# Reading an antibody interface on the PucR C-terminal helix-turn-helix domain

The target is the PucR C-terminal helix-turn-helix domain-containing protein from Mycobacteriaceae.

Target sequence: MALEAPEQRDSNVRVFDDSMLGIAAVSAPEVTRKLSEITLGPFNALPSDERLILSETFAVWLDHNGSISEAAAALFCHPNTVRNRLRRIEEHTGRSLTAPRELAELCLAFEIAKRTAS

Starting antibody, heavy and light variable domains: VH: EVQLVESGAEVKKPGSSVKVSCKASGGTFSKYIITWVRQAPGQGLEWVGGFSLVRRTANYAQKFQGRVTITADESTSTAYMELTSLTSEDTAVYYCARFIWTEDESYAPWGQGTLVTVSS VL: DIQLTQSPSSLSASVGDRVTITCQASQDIEGAINWYQQKPGKAPNLLIYDASSLQTGVPSRFRGSGSGTDFTFTISSLQPEDIATYYCQQLYSRHWTFGQGTRLEIK

The two are predicted to dock like this:
């Protein structure tokens, strides 16, 4: 197993959120790619502009601990626009952001997709 | 309640720069966007750009890209907008506004406006 | 950038009249629109956010509706203090834009 997650060694403090999810995303490429395809299949059928805006909204929302208002301020849009985009992710993936196991699947799937799309 | 006070009116020559300030009072520790909107005499409102204190990044209208810089100093509760390479078409009142979102409502306090006149 | 077109550009109405202003977006912006009132010599004032949500302290005669590309702002019974220019504004994209404005006068 190769630990290919980006490790920041410019300080003695690790970035736990990034390193753990990143390690999972690259640890078993064949399995993780398949899981991403299953989870994001219908989502990947969306027009590319919509996929990009929904993916960015999800990533920013996660980066701000699920805060709608902080994500909205980060994205320069109304909070309800963030809510609507997140609802569209639920709609096109069949997964609920309020179901912890389903959210974990989405987090992994989007992380895999981000790293394979370069 | 947040109140925004902008710096005073300015008269500038073409080709120069202007830096307008916007100071908040009333204790603004909420996550927000500070934005600048201008209005030329007799004209409508035009978005110049904004700065997100959450992400600490700026967005600018395409028309102003490369000529405008918006910054914020949280220690003094003051935001700045600098516009360079001025022409007479930049003559306008420049408003600052803050967009504050809570779980229940949206607030958008505005400054009183700064008149910038560009004439030779 | 997303263009917003207001109609009409100006209008005159009598006290008590119902006033309607429309805003059309060049693409689907869902409900990400604000409405502002600007009185002469003053900064704009937010009246309605998210297409239909009334800002605290705004009289109930003001109403917003619509979604997608077509939005409507209504004053149910015009009052003398409603003389102003009204603007719609989208916050759907990170590059915000305003409508050209509608100047409202009282006959």
């Amino acid at each position: 197993m190769a630990l290919e997650a980006p490790e920041q060694r410019d300080s003695n403090v690790r970035v736990f959120d990034d390193s753990m999810l990143g390690i999972a995303a690259v640890s078993a490429p064949e399995v993780t790619r398949k899981l991403s395809e299953i989870t994001l299949g219908p989502f990947n059928a969306l027009p590319s502009d919509e996929r990009l805006i929904l993916s960015e909204t999800f990533a920013v929302w996660l980066d701000h601990n699920g805060s709608i208002s902080e994500a909205a301020a980060a994205l320069f849009c109304h909070p309800n626009t963030v809510r609507n985009r997140l609802r569209r992710i639920e709609e096109h993936t069949g997964r609920s952001l309020t179901a912890p196991r389903e959210l974990a699947e989405l987090c992994l799937a989007f992380e895999i997709a981000k790293r394979t799309a370069s | 309640e947040v109140q925004l006070v902008e710096s005073g009116a300015e008269v500038k020559k073409p080709g120069s720069s202007v830096k307008v300030s916007c100071k908040a009072s009333g204790g603004t520790f909420s996550k927000y966007i500070i934005t600048w909107v201008r209005q030329a005499p007799g004209q409508g409102l035009e978005w110049v750009g904004g700065f997100s204190l959450v992400r600490r990044t700026a967005n600018y209208a395409q028309k102003f890209q490369g000529r405008v810089t918006i910054t914020a100093d949280e220690s003094t509760s003051t935001a700045y907008m600098e516009l360079t390479s001025l022409t007479s078409e930049d003559t306008a009142v420049y408003y600052c506004a803050r967009f504050i979102w809570t779980e229940d409502e949206s607030y958008a306090p505005w400054g009183q406006g700064t008149l910038v006149t560009v004439s030779s | 950038d997303i263009q917003l077109t207001q109609s009409p550009s100006s209008l005159s109405a009598s006290v008590g009249d119902r006033v309607t202003i429309t805003c059309q977006a060049s693409q689907d912006i869902e409900g990400a629109i604000n409405w502002y009132q600007q009185k002469p010599g003053k900064a704009p004032n937010l009246l309605i956010y998210d297409a239909s949500s009334l800002q605290t302290g705004v009289p109930s005669r003001f109403r917003g509706s619509g979604s997608g590309t077509d939005f409507t702002f209504t004053i149910s019974s015009l009052q003398p203090e409603d003389i102003a220019t009204y603007y719609c504004q989208q916050l759907y994209s990170r590059h915000w834009t305003f409508g050209q404005g509608t100047r409202l006068e009282i006959k």

Every structure and every effect on binding described here is a computational prediction; no experimental measurement was used.

## H:S52E/H:V54M/H:T57L

Take the starting design as the first incumbent. H: and L: mark the antibody's heavy and light chains, numbered sequentially; residues without a prefix are the target's. Three mutations fall in CDR-H2. H:S52 hydrogen-bonds to the backbone of A73 and touches F76, H:V54 nestles among H64, E70, A73 and A74, and H:T57 only grazes F76. What happens when all three side chains grow?

Prediction: the variant scores below the incumbent, which stays. H:E52 loses the hydrogen bond and rests on A74 and F76, while H:M54 keeps only H64. H:L57 still just grazes F76, and the unchanged H:R55 lets go of A74. The lost contacts probably matter, but the three mutations cannot be judged separately.

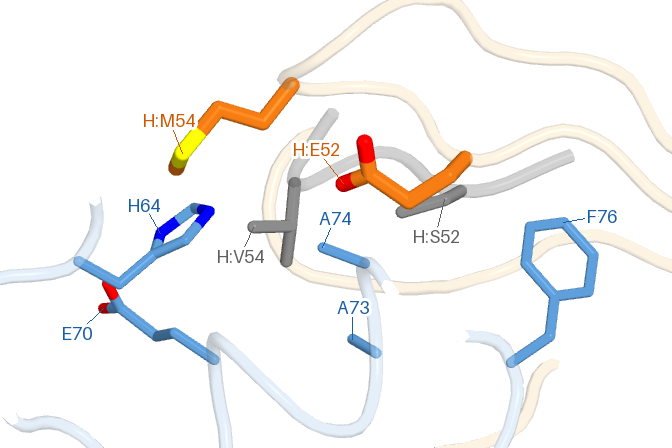
H:S52E and H:V54M near the target's H64, E70, A73, A74 and F76, with old side chains gray, new ones orange and target residues blue. In every panel, a dashed line is a polar contact in that particular model; the description keeps to bonds found in a majority of the models.

## H:W101Y/L:I33Y/L:R94I

H:W101, in CDR-H3, covers A72, A73, C77, H78 and P79. In the light chain, L:I33 (CDR-L1) has no steady target contact, and L:R94 (CDR-L3) forms a salt bridge with E56. Can a smaller aromatic, a new tyrosine and an uncharged side chain do the same work?

Prediction: the modelled interface deteriorates, and the incumbent stays. H:Y101 merely brushes H78 and P79, L:Y33 grazes H78, and L:I94 sits against F76 with no charge to offer E56. Neighbors shift too: H:W47 gains F76, but L:W96 loses its hydrogen bond to the F76 backbone. A likely reason is that tyrosine covers less surface than tryptophan and isoleucine cannot pair with an acid, though the shares of each remain unknown.

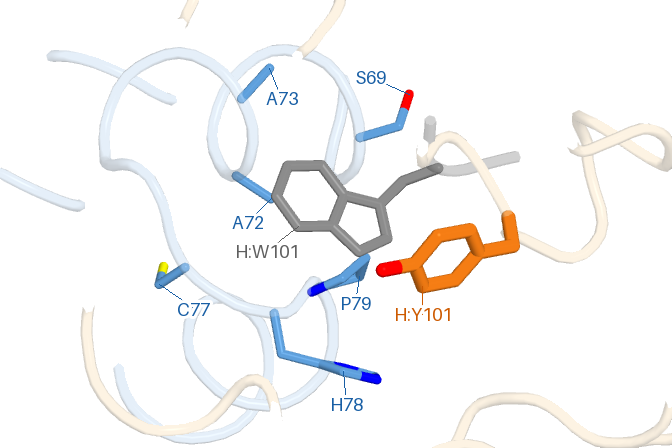
H:W101Y near the target's S69, A72, A73, C77, H78 and P79.

## L:A32E

L:A32, in CDR-L1, lightly touches H78 and T81. Would a longer, acidic side chain make better use of this spot?

Prediction: predicted affinity is lower, so the incumbent stays. Yet L:E32 reaches N80 and T81 and even hydrogen-bonds to T81. The contacts do not explain the result; they show only that a new hydrogen bond is no guarantee of a better score.

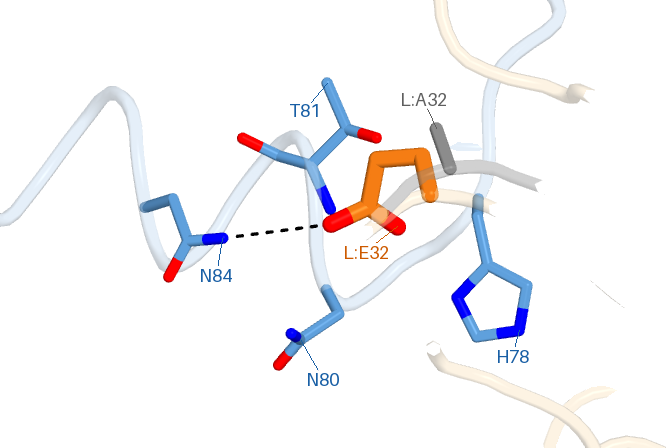
L:A32E near the target's H78, N80, T81 and N84.

## H:I33T

H:I33, in CDR-H1, lies against A73 and F76, two nonpolar target residues. What if it becomes the smaller, more polar threonine?

Prediction: this variant falls below the incumbent, which is kept. H:T33 gains a hydrogen bond to the A73 backbone and still meets F76, but its side-chain packing against A73 is gone, and H:W101 loses A73 as well. The likely cause is that threonine offers less greasy surface, which the hydrogen bond does not make up for.

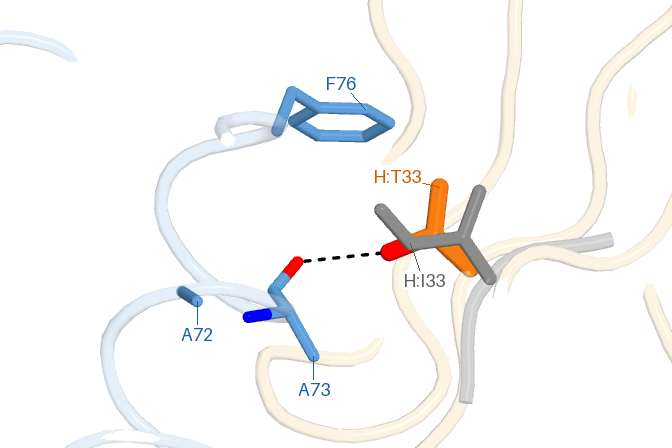
H:I33T near the target's A72, A73 and F76.

## H:I33F/H:T57K/L:D50N

Now the same isoleucine becomes a larger aromatic, alongside two other mutations. H:T57 grazes F76; L:D50, in CDR-L2, touches H78 and N80 and hydrogen-bonds to N80. Does the trio hold together?

Prediction: it scores far below the incumbent, which remains in place. The model no longer settles on a trustworthy way of docking the antibody, so there are no new contacts to interpret. Nothing here says which mutation is responsible.

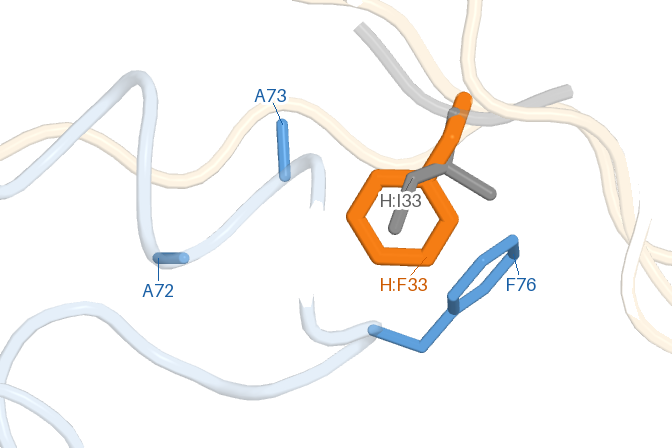
H:I33F near the target's A72, A73 and F76.

## H:V54S/H:R55L/L:W96R

H:V54 touches H64, E70, A73 and A74. Its neighbor H:R55 pairs with E56 and lies on A74. Across the interface, L:W96 in CDR-L3 covers F76 and hydrogen-bonds to its backbone. What follows if all three change character at once?

Prediction: predicted affinity is much lower, and the incumbent stands. Again the docking is too uncertain to read contacts from. Each position loses a chemistry it was using, but the combination hides which loss counts most.

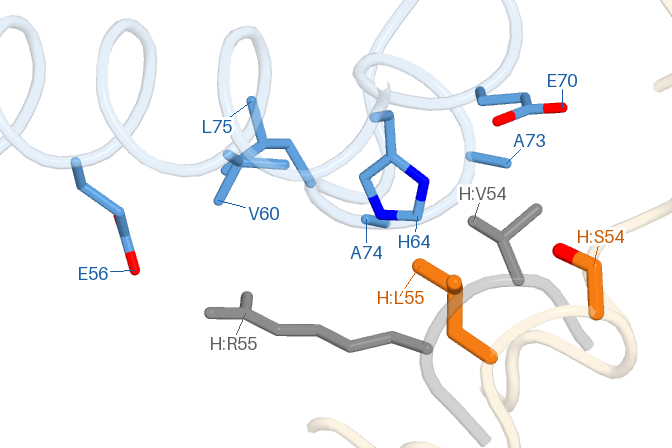
H:R55L and H:V54S near the target's E56, V60, H64, E70, A73, A74 and L75.

## H:I33F

Here the phenylalanine mutation stands alone, in place of the isoleucine that touches A73 and F76. Is an aromatic ring welcome beside F76?

Prediction: the variant scores below the incumbent, though without the collapse seen in the trio, and the incumbent stays. H:F33 touches the same two residues, A73 and F76, so the contact list does not explain the drop. Perhaps the larger ring simply fits less well.

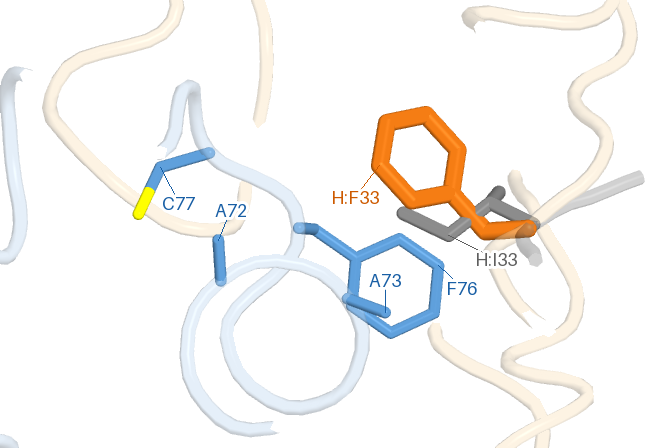
H:I33F near the target's A72, A73, F76 and C77.

## H:R55S

H:R55 forms a salt bridge with E56 and rests on A74. Serine is short and uncharged. Is the salt bridge worth keeping?

Prediction: the modelled interface improves, and H:R55S is carried forward in a new incumbent. H:S55 still touches A74, but the salt bridge from this position is gone. One possible reason is that L:R94 also pairs with E56, leaving the heavy-chain arginine dispensable.

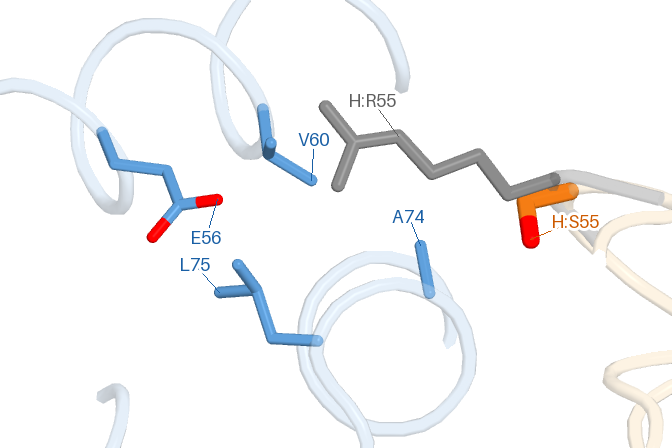
H:R55S near the target's E56, V60, A74 and L75.

## L:W96R

L:W96 covers F76 and hydrogen-bonds to its backbone. Can arginine, long but charged, take over?

Prediction: the variant lands far below the incumbent, which stays. No dependable docking survives. Arginine is a poor substitute for an aromatic surface against F76, a plausible reason for the fall. This mutation alone is enough to cause a collapse, so it may also have contributed to the earlier one.

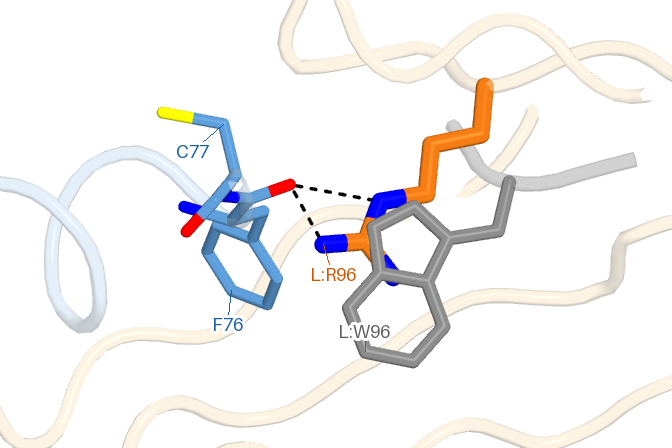
L:W96R near the target's F76 and C77.

## H:I33K

Return to H:I33, against A73 and F76. What would a positive charge do there?

Prediction: predicted affinity is far lower, and the incumbent holds. The docking becomes unreliable, so no contacts can be described. Lysine's charge probably sits badly among nonpolar neighbors.

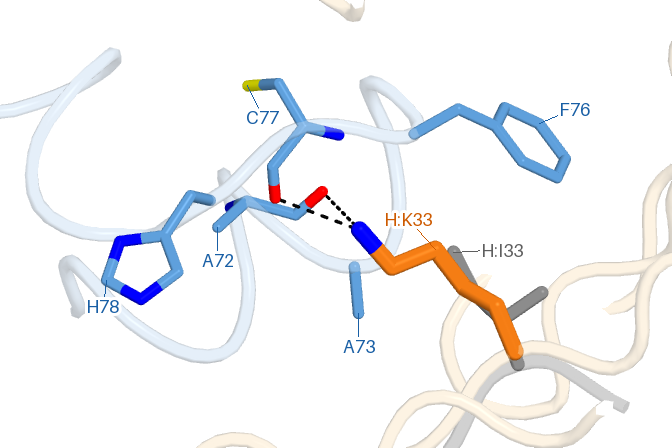
H:I33K near the target's A72, A73, F76, C77 and H78.

## H:S52R/H:V54Y/L:D50Y

H:S52 hydrogen-bonds to the A73 backbone and touches F76, H:V54 now meets E70 and A73, and L:D50 touches H78 and N80, with a hydrogen bond to N80. Would three much larger side chains gain more surface?

Prediction: the variant scores far below the incumbent, which is unchanged. The model again offers no docking to trust. Crowding from the added bulk is a reasonable suspicion, but no single mutation can be blamed.

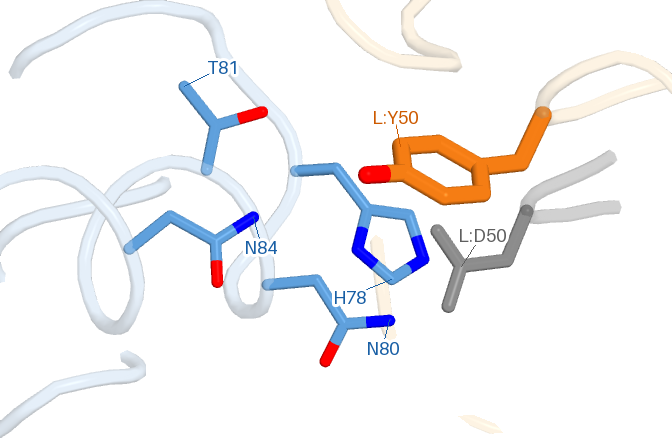
L:D50Y near the target's H78, N80, T81 and N84.

## L:L91D

L:L91, in CDR-L3, lies against H78. What if this greasy side chain becomes a short acid?

Prediction: the variant scores above the incumbent and replaces it, carrying L:L91D forward. L:D91 makes only light contact with F76, C77 and H78. Elsewhere, H:S106 gains a hydrogen bond to H78, while H:W101 loses A73 and L:D50 loses its packing on H78. The mixed contacts do not settle the matter; perhaps a polar, acidic side chain suits the surroundings of H78 better than a greasy one.

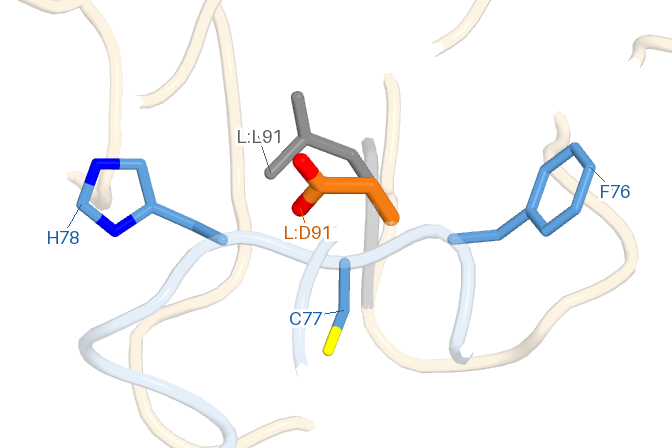
L:L91D near the target's F76, C77 and H78.

## L:S93N

L:S93, also in CDR-L3, grazes F76 and R85. Does a slightly larger polar side chain find more to hold?

Prediction: the score is essentially level with the incumbent, which is retained without this mutation. L:N93 grazes L75 and F76 instead, one set of faint contacts exchanged for another.

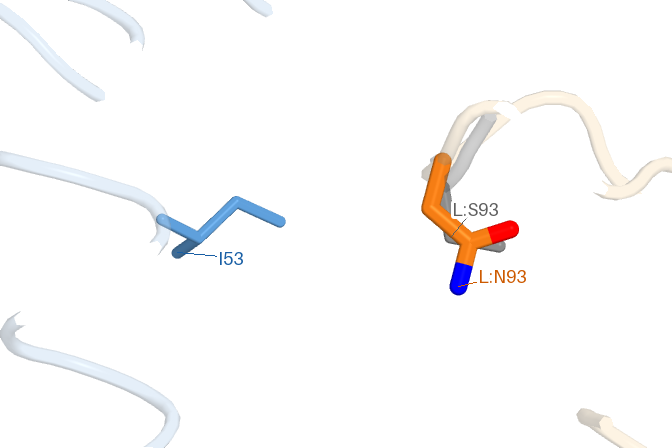
L:S93N near the target's I53.

## L:G31N/L:Y49T/L:S93R

L:G31 (CDR-L1) has no steady target contact, the framework residue L:Y49 grazes H78, and L:S93 grazes F76 and R85. What can asparagine, threonine and arginine add together?

Prediction: predicted affinity is higher, and all three mutations enter the new incumbent. L:R93 forms a salt bridge with E56 and lies against I53. L:N31 grazes N84, and L:T49 still grazes H78. Elsewhere, L:E30 pairs with R85, H:W47 meets F76 and L:D50 regains H78, while L:Y92 loses T81. The opposite charges of L:R93 and E56 offer a likely reason, but the credit belongs to the group.

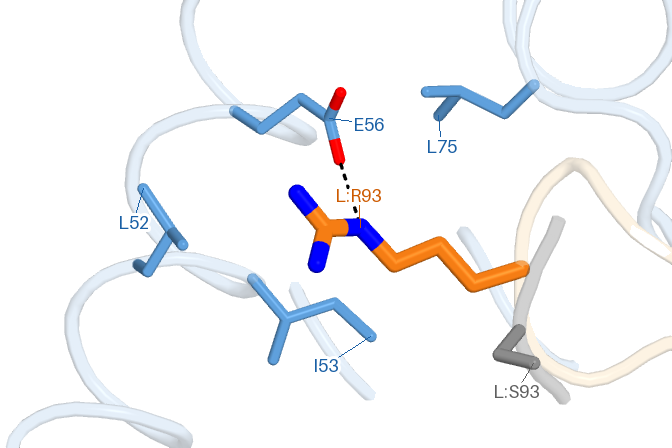
L:S93R near the target's L52, I53, E56 and L75.

## L:D91W

L:D91 now rests against C77. Would a large aromatic reach further?

Prediction: the modelled interface deteriorates, so the incumbent stays. L:W91 does reach both C77 and H78, and L:Y92 regains T81. But L:R93 loses its salt bridge with E56, L:E30 loses R85, and H:W47 loses F76. The bulk of tryptophan probably disturbs its neighbors.

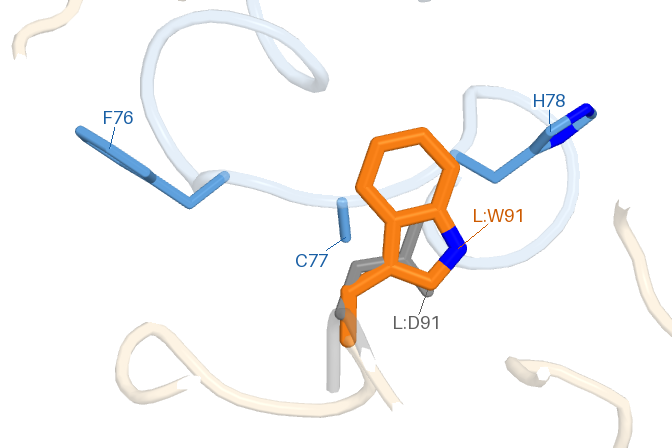
L:D91W near the target's F76, C77 and H78.

## H:G50Y

H:G50, at the start of CDR-H2, has no side chain and only grazes F76. Is there room for tyrosine?

Prediction: the variant scores far below the incumbent, which is kept. H:Y50 does press against F76, and L:R93 gains a salt bridge with D49. In exchange, H:W47 and H:N59 both lose F76, and L:E30 loses R85. A large ring in place of glycine likely pushes other contacts aside.

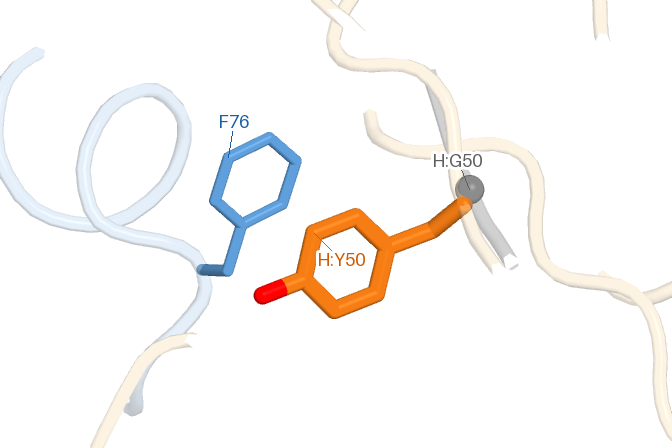
H:G50Y near the target's F76.

## The final design

The last incumbent is the overall best, and its predicted affinity is far higher than the starting design's. It carries H:R55S, L:L91D, L:G31N, L:Y49T and L:S93R.

Final antibody, heavy and light variable domains: VH: EVQLVESGAEVKKPGSSVKVSCKASGGTFSKYIITWVRQAPGQGLEWVGGFSLVSRTANYAQKFQGRVTITADESTSTAYMELTSLTSEDTAVYYCARFIWTEDESYAPWGQGTLVTVSS VL: DIQLTQSPSSLSASVGDRVTITCQASQDIENAINWYQQKPGKAPNLLITDASSLQTGVPSRFRGSGSGTDFTFTISSLQPEDIATYYCQQDYRRHWTFGQGTRLEIK

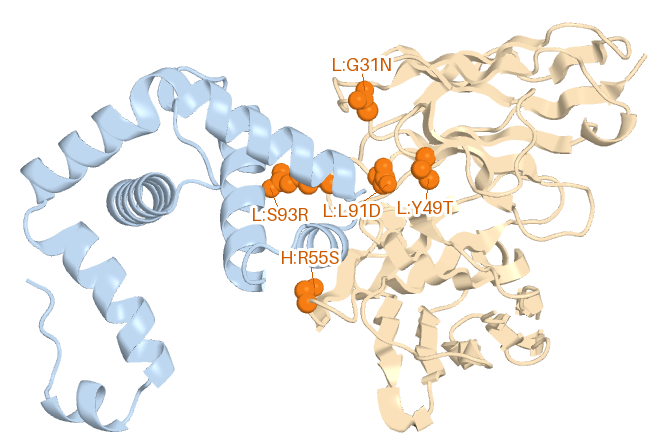
The whole final complex, with the target pale blue, the binder pale orange, and the side chains that differ from the start shown as orange spheres.

## What this target wants from a binder

The predictions favor a nonpolar center around A73 and F76. Position H:33 wants isoleucine: threonine and phenylalanine score lower, and lysine far lower. L:W96 should stay aromatic, since arginine there is ruinous in the model. H:W101 also seems worth keeping, though it was changed only in company. So do H:S52, with its hydrogen bond to the A73 backbone, and H:V54.

Around this center, charges should be matched. E56 suits the arginines at L:93 and L:94, while H:55 can be a small serine. In the final model, H:K31 pairs with E70, H:E103 with R83, and L:E30 with R85 and R88. L:D50 hydrogen-bonds to N80, and its replacements failed only as parts of groups, so its own value is unproven.

What should be avoided? Bulk at H:50, a charge at H:33, and glutamate at L:32 are all disfavored. At L:91, aspartate scores above both leucine and tryptophan. The broader lesson is that a new contact helps only if the contacts around it survive, and even then the contact list does not always explain the score.